Researcher: The target is a DUF3562 domain-containing protein, and the site is a mostly helical surface with an adjoining loop.

The target sequence is: MSSHPPVDRQPAPQARAPRSADEIEKDFLDLMMSGIPADIAHDKFERLWDETNALAASTMMTSQALPYIALLKRMHTAFDERYPRRAG

The starting nanobody is: EVQLLESGGGEVQPGGSLRLSCAASGFTFSSSTLSWYRQAPGKQREWVSTINKRNDTLYAESVKGRFTISRDNAKNTLYLQMSSLRAEDTAVYYCAKGVVRFGPGVKDYVGLYWGQGTLVTVKP

This is the structural model for those sequences.
Amino acid sequence: MSSHPPVDRQPAPQARAPRSADEIEKDFLDLMMSGIPADIAHDKFERLWDETNALAASTMMTSQALPYIALLKRMHTAFDERYPRRAG
Amino acid sequence: EVQLLESGGGEVQPGGSLRLSCAASGFTFSSSTLSWYRQAPGKQREWVSTINKRNDTLYAESVKGRFTISRDNAKNTLYLQMSSLRAEDTAVYYCAKGVVRFGPGVKDYVGLYWGQGTLVTVKP
């Protein structure tokens, strides 16, 4: 849940070391093999998507963004095929 | 259309603090990934910090522990709280919104909308 960190109440939400595109893709492939209900799969996918998108943005002015951009495309294509949203 | 307007820049002594704001309109702010970049004279624009819709944050190593990115979805405003400022933080600071577009029959696109920037000067 988004909130400004109050001094005393904020558990140390540490900036995690950025994951490589390969590490994120491993979790994505596990998701695709998981067989879990579609609504849960959509939530997990959105978390991976948001993480990858932030990393692409953080590296956008350099060639380091390319693996994240390529991963975004692969994940979008594969997930949309497997878990299509309703038409419209 | 997407509009991003930075404010809050100014002159400050080393060790001082400033809070930058970016007023946003023309898109769904609460679902967007938003970033701060900066450009020092004679240098390429560099990434500073990013926040996604889930409030996950990322920081450049050079600003970790000194800068805090945050968002207020009710005010459509992105913030950068800067503390322990140093001369190397002198730059024009830009608010940015990411755009990712893929689809059949559409060329792939990844890009940023930029604000006009606000100047931060840390006196030597």

How do they fit together?

Modeller: All structures and outcomes here are computed, not measured. Numbering is sequential along each chain, with no antibody scheme. The binder's CDR2 loop lies by target Asp50 and Ala54, its framework meets target Ala57, Ser58 and Met61, and CDR3 covers target Trp49, Met60, Ile69, Leu72, Lys73 and His76. Each design makes swaps in the current lead, the best binder so far.

Researcher: Is it correct that Lys53→Arg with Asn55→Tyr, both in CDR2, outperforms the starting nanobody?

Modeller: Correct; predicted binding is far better. Binder Lys53 only rests against target Asp50, whereas arginine also forms a salt bridge, perhaps helped by its broad guanidinium group. Neither residue at binder position 55 makes a lasting contact, though this pair cannot separate the effects. Both swaps carry forward in the current lead.

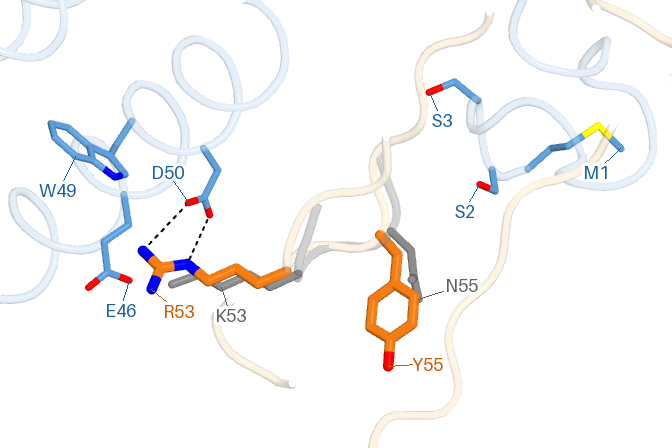
Lys53→Arg and Asn55→Tyr, old side chains gray and new ones orange, with target residues including Glu46, Trp49 and Asp50 in blue. Dashes in these pictures mark polar contacts in a single prediction; some don't hold up in repeat predictions, and the text doesn't count them.

Researcher: My colleague thinks Phe102→Leu with Leu112→Tyr, in CDR3, weakens binding. Is that true?

Modeller: Yes, the prediction is far worse. In the current lead, Phe102 nestles among target Trp49, Leu72, Lys73 and His76, and binder Leu112 touches target Met60. The variant has no reliable pose, so losing the aromatic ring at 102 is only a possible cause.

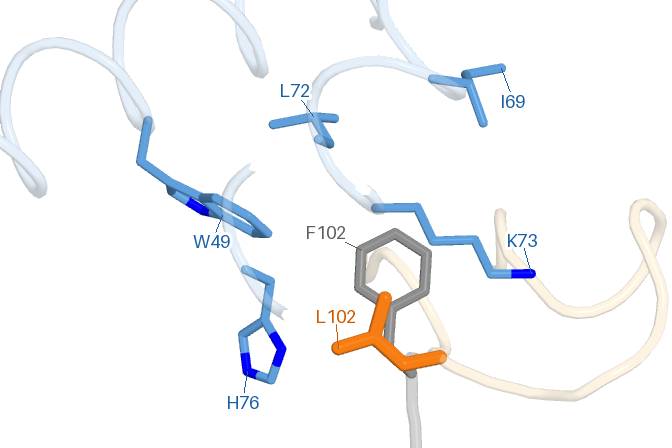
Phe102→Leu with target Trp49, Leu72, Lys73 and His76.

Researcher: Should Val110→Ala in CDR3 be avoided?

Modeller: Yes, predicted binding drops sharply. Valine reaches target Ile69 and Leu72, while alanine reaches only Ile69. Binder Val100 picks up target Leu72, but binder Thr33 loses target Ala54. Alanine probably leaves this hydrophobic patch underfilled.

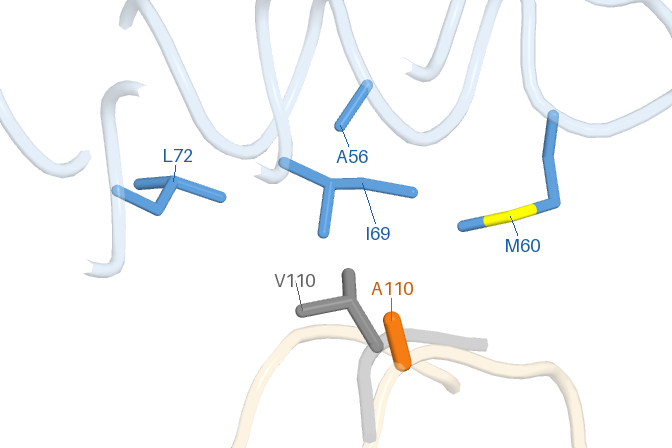
Val110→Ala with target Met60, Ile69 and Leu72.

Researcher: Is the design with Arg54→Lys in CDR2 and Gly111→Pro in CDR3 a stronger binder?

Modeller: No, it is predicted to be much weaker. Binder Arg54 forms a salt bridge with target Asp43 and lies against Asp50 and the like-charged Arg47, while binder Gly111 grazes target Met60. Lysine keeps the charge and proline restricts the backbone, but the new placement is too uncertain to blame either.

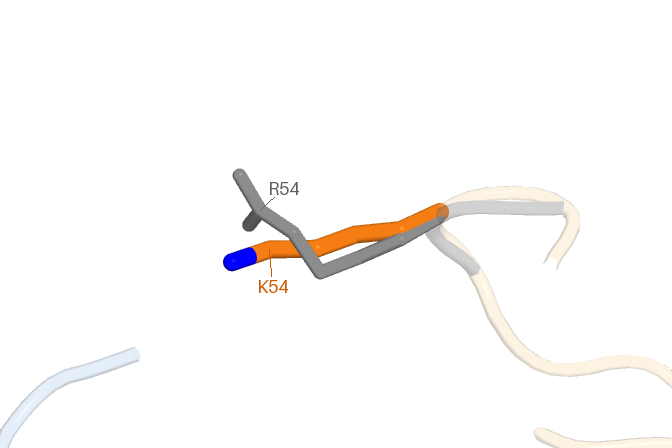
Arg54→Lys, with the old binder overlaid on the new pose.

Researcher: Would you expect Arg53→Tyr with Val100→His to help?

Modeller: No, they should greatly hinder engagement. Tyrosine cannot form the salt bridge to target Asp50, and histidine puts a polar ring where CDR3's valine meets target Trp49. Either could matter, and no dependable pose emerges.

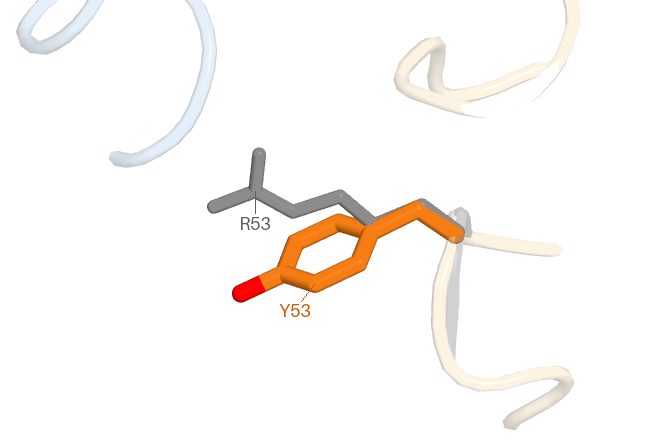
Arg53→Tyr, with the old binder overlaid on the new pose.

Researcher: Is it correct that Ser35→Arg in CDR1 with Gly111→Leu outperforms the current lead?

Modeller: Incorrect; it is predicted to underperform badly. The serine only brushes target Ala57, as the glycine does target Met60. Larger residues may crowd the interface, but the modelled arrangement is too doubtful to confirm that.

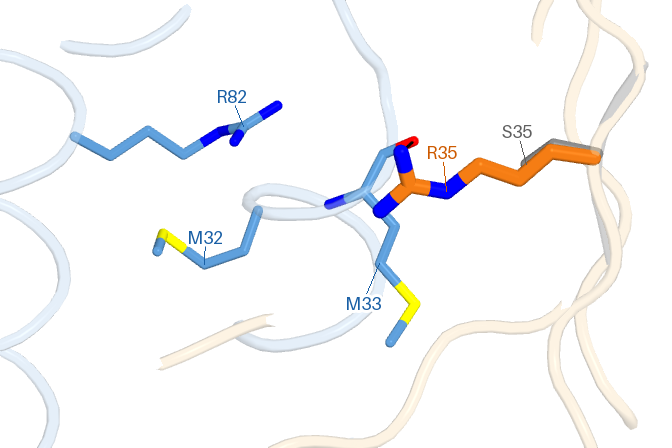
Ser35→Arg, overlaid in the new pose, with target Met32, Met33 and Arg82.

Researcher: Does Arg53→Ser alone bind more poorly, as my colleague suspects?

Modeller: Yes, far more poorly in the prediction, with no settled pose. Short, neutral serine cannot reproduce arginine's salt bridge to target Asp50, which suggests that this pairing anchors CDR2.

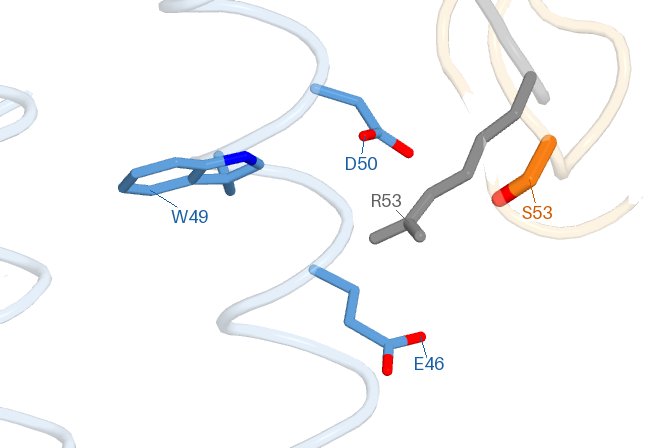
Arg53→Ser with target Glu46, Trp49 and Asp50.

Researcher: Should Phe102→Asp with Val110→Met be avoided?

Modeller: Yes, computed binding falls steeply. Neither new residue holds a steady contact, whereas the old pair covers target Trp49, Ile69, Leu72, Lys73 and His76. The pose shifts, binder Asp108 loses its salt bridge to target Lys73, and binder Thr33 leaves target Ala54. A carboxylate probably suits this largely hydrophobic patch poorly, though methionine may contribute.

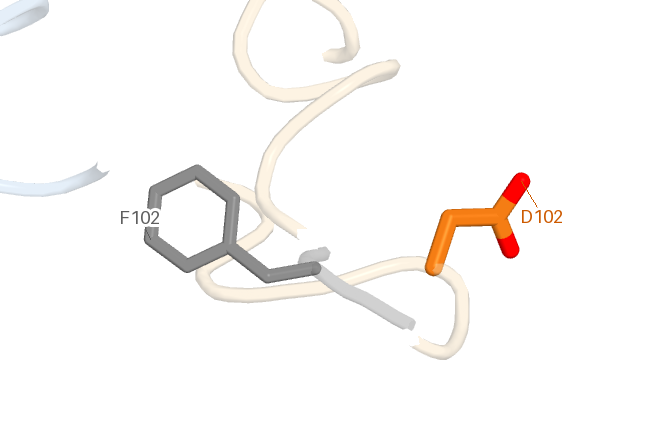
Phe102→Asp, with the old binder overlaid on the new pose.

Researcher: Is the Arg54→Tyr design stronger than the current lead?

Modeller: No, it is modelled as far weaker, and its position on the target is uncertain. Tyrosine removes the charge that pairs with target Asp43. Arginine seems to suit this mostly acidic stretch despite target Arg47 nearby.

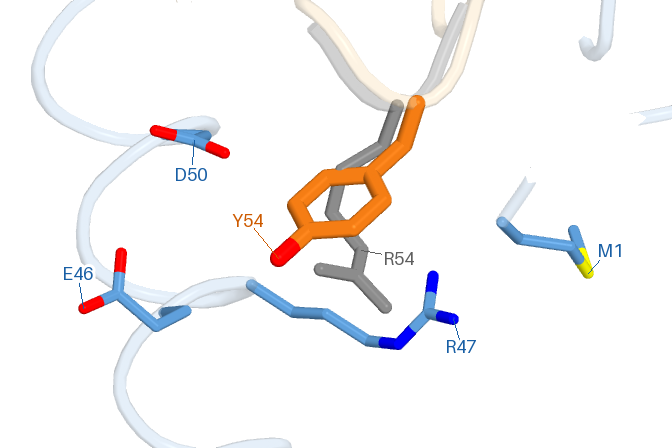
Arg54→Tyr with target Glu46, Arg47 and Asp50.

Researcher: Would you expect Asp108→Glu in CDR3 to help?

Modeller: No, it should hinder engagement. Aspartate forms a salt bridge with target Lys73, which glutamate only skims, so the longer chain apparently misplaces the charge. Binder Val99 gains contacts with target Asn53, Ala56 and Met60, but binder Thr33 loses its hydrogen bond to target Asn53.

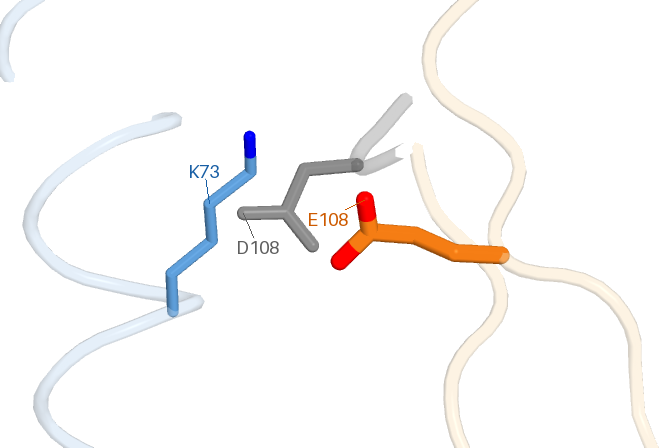
Asp108→Glu, overlaid in the new pose, with target Lys73.

Researcher: Is it correct that Arg54→Gly with Leu58→His, in CDR2, does better?

Modeller: Incorrect; it is predicted to do far worse. The swaps remove arginine's pairing with target Asp43 and replace the leucine lying against target Ala54 and Leu55. Both losses could matter, but there is no trustworthy pose to inspect.

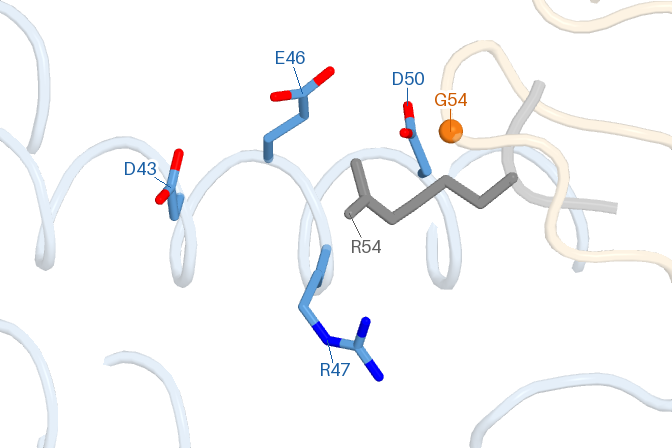
Arg54→Gly with target Asp43, Glu46, Arg47 and Asp50.

Researcher: My colleague expects Val100→Pro to weaken binding. Do you agree?

Modeller: Yes, predicted binding is much poorer. Valine leans on target Trp49, while the proline design finds no clear placement. Proline's constrained backbone may distort CDR3.

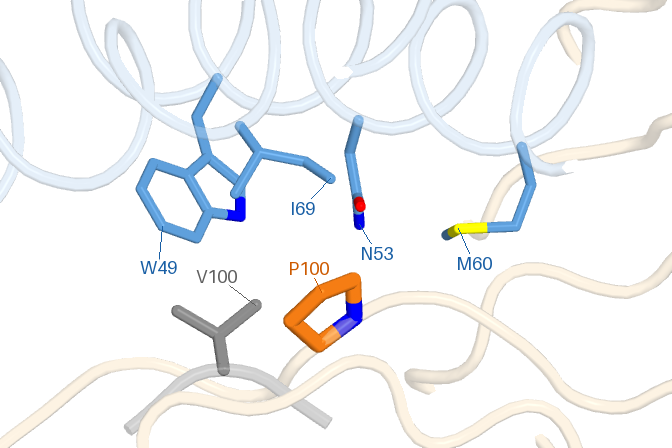
Val100→Pro with target Trp49, Asn53, Met60 and Ile69.

Researcher: Should Phe102→His with Gly111→Val be avoided?

Modeller: Yes, modelled binding drops heavily, and the pose is unreliable. Histidine may be too polar to replace phenylalanine against target Trp49 and Leu72, or valine may stiffen the loop near target Met60.

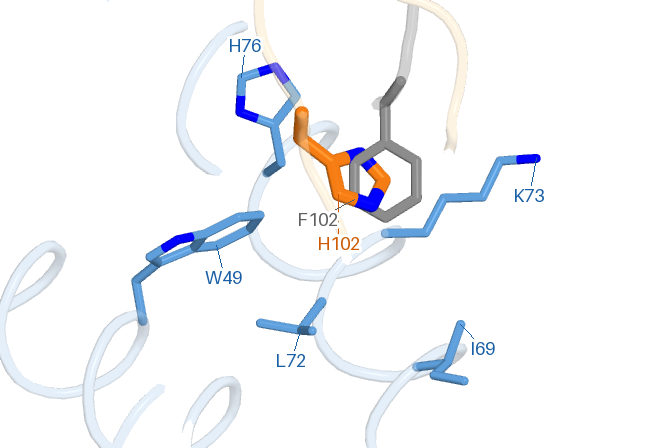
Phe102→His with target Trp49, Leu72, Lys73 and His76.

Researcher: Does Gly98→Phe in CDR3 give a stronger binder?

Modeller: Yes, it is predicted to be far stronger. Glycine makes no stable contact, whereas phenylalanine settles against target Asn53, Ala56, Ala57 and Met60. The ring probably fills empty space over the small alanines, outweighing binder Thr33's lost contact with target Ala54. This becomes the current lead.

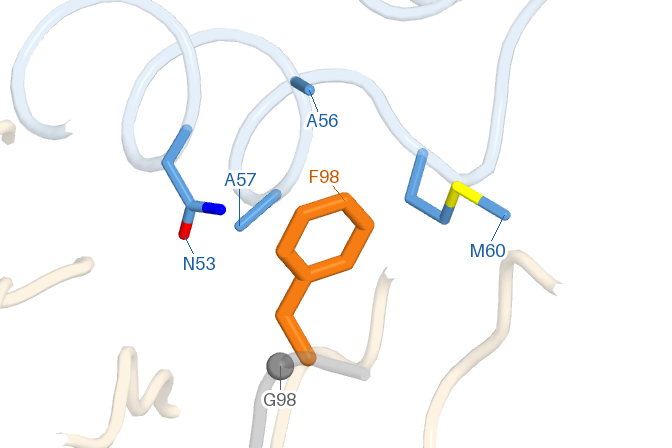
Gly98→Phe with target Asn53, Ala56, Ala57 and Met60.

Researcher: Would you expect Asp56→Ile in CDR2 with Phe102→Ser to help?

Modeller: No, they should hinder engagement. Isoleucine reaches target Arg16 where aspartate has no steady partner, and binder Asn52 gains target Ala54. But serine loses target Trp49 and Leu72 and scarcely meets Lys73 and His76, which probably costs more.

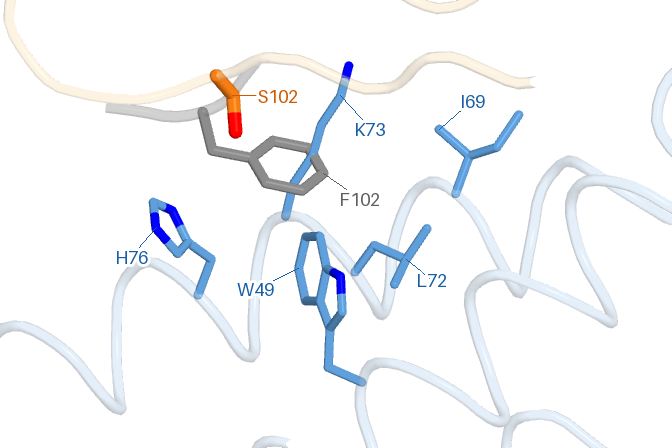
Phe102→Ser with target Trp49, Leu72, Lys73 and His76.

Researcher: Is it correct that Thr50→Ala in CDR2 with Gly111→Arg outperforms the current lead?

Modeller: Incorrect; its predicted binding is far worse. Alanine loses threonine's contact with target Ala54, and arginine loses glycine's faint touch on target Met60. The missing threonine packing is a plausible cause, but it is not isolated.

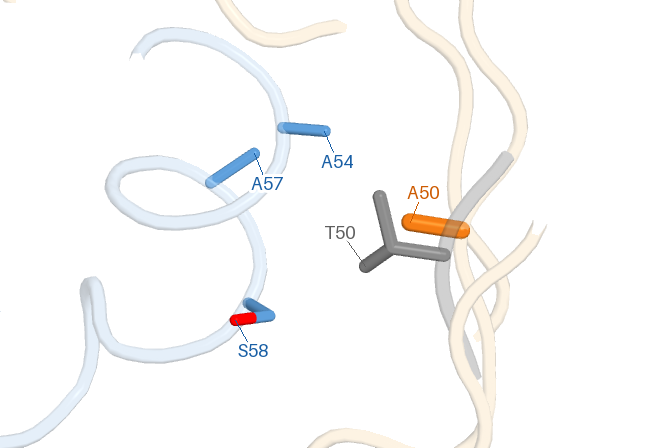
Thr50→Ala with target Ala54, Ala57 and Ser58.

Researcher: My colleague thinks Tyr55→Gly with Gly111→Lys binds more poorly. Is that so?

Modeller: No, predicted binding is comparable, and the current lead stays. Binder position 55 has no steady partner either way, and lysine gives up only the glancing contact with target Met60. Binder position 111 can apparently accept a long side chain here.

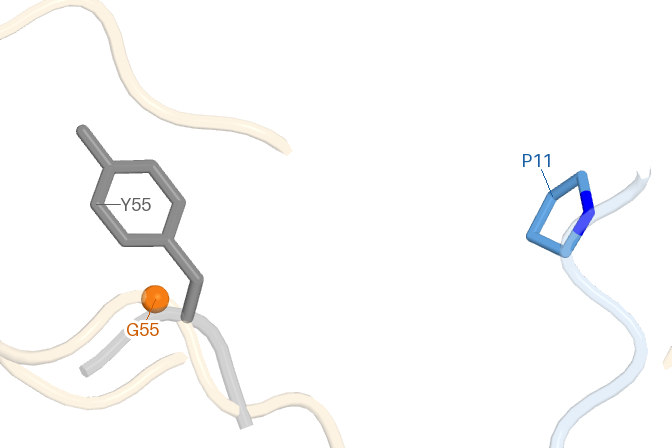
Tyr55→Gly with target Pro11.

Researcher: Should Tyr55→Gly alone be avoided?

Modeller: Not necessarily; it is about neutral in the prediction, and the current lead keeps tyrosine. Neither residue holds on to the target, which suggests that binder Arg53 accounts for the first design's gain.

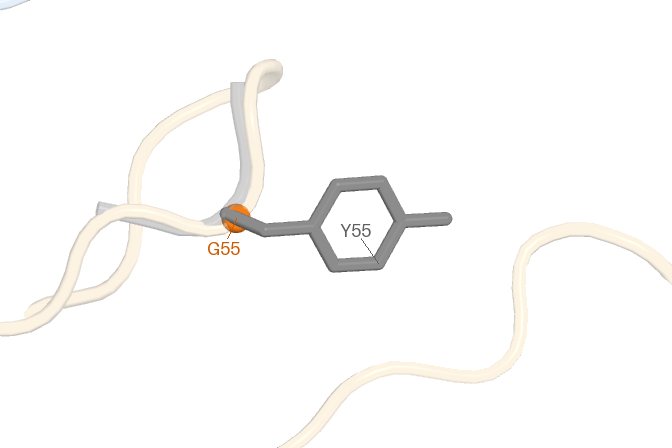
Tyr55→Gly, with the old binder overlaid on the new pose.

Researcher: Is the design with Thr33→Gln in CDR1 and Phe102→Met stronger?

Modeller: No, it is computed to be much weaker. Glutamine retains threonine's hydrogen bond to target Asn53 and adds bonds to the target backbone at Asn53 and Ala54. Methionine keeps target Lys73 and His76 but loses Trp49 and Leu72. The pose shifts, and binder Asn52, Arg53 and Arg54 each lose a contact with target Asp50. Either swap could drive that shift.

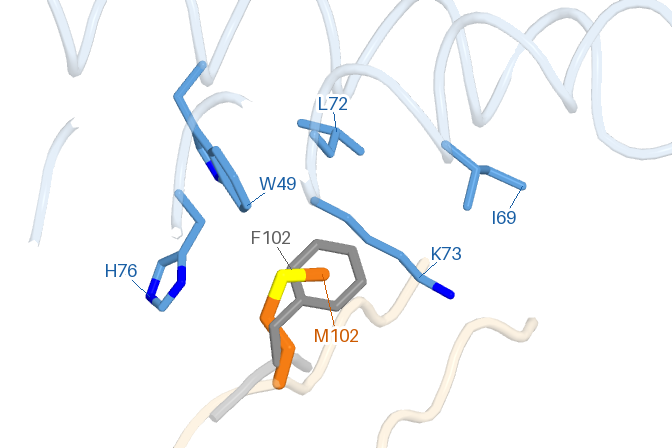
Phe102→Met with target Trp49, Leu72, Lys73 and His76.

Researcher: Which design is best overall?

Modeller: The one carrying Lys53→Arg, Asn55→Tyr and Gly98→Phe. It is predicted to bind far better than the start, with a confidently modelled interface.

Its sequence is: EVQLLESGGGEVQPGGSLRLSCAASGFTFSSSTLSWYRQAPGKQREWVSTINRRYDTLYAESVKGRFTISRDNAKNTLYLQMSSLRAEDTAVYYCAKFVVRFGPGVKDYVGLYWGQGTLVTVKP

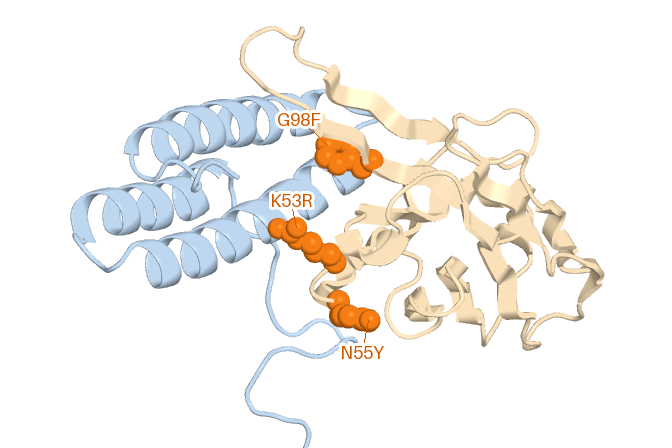
The final complex, with the target pale blue, the binder pale orange and the changed side chains as orange spheres.

Researcher: What does this target want from a binder?

Modeller: In CDR3, the predictions favor phenylalanine at 98, over target Ala56, Ala57 and Met60, and at 102, against target Trp49 and Leu72. They also favor valines at binder positions 100 and 110, and the short Asp108 facing target Lys73. In CDR2, they favor arginines at 53 and 54 beside target Asp50. Binder Thr33, Thr50, Leu58 and Leu112 look worth keeping, although the evidence comes only from paired swaps, while binder position 55 seems tolerant.

They disfavor removing either arginine, shrinking binder Val110, lengthening Asp108 or putting proline at 100. Every design replacing binder Phe102 also fares worse, always alongside another swap. Extra contacts appear to help when the hydrophobic packing and the salt bridges to target Asp50 and Lys73 survive.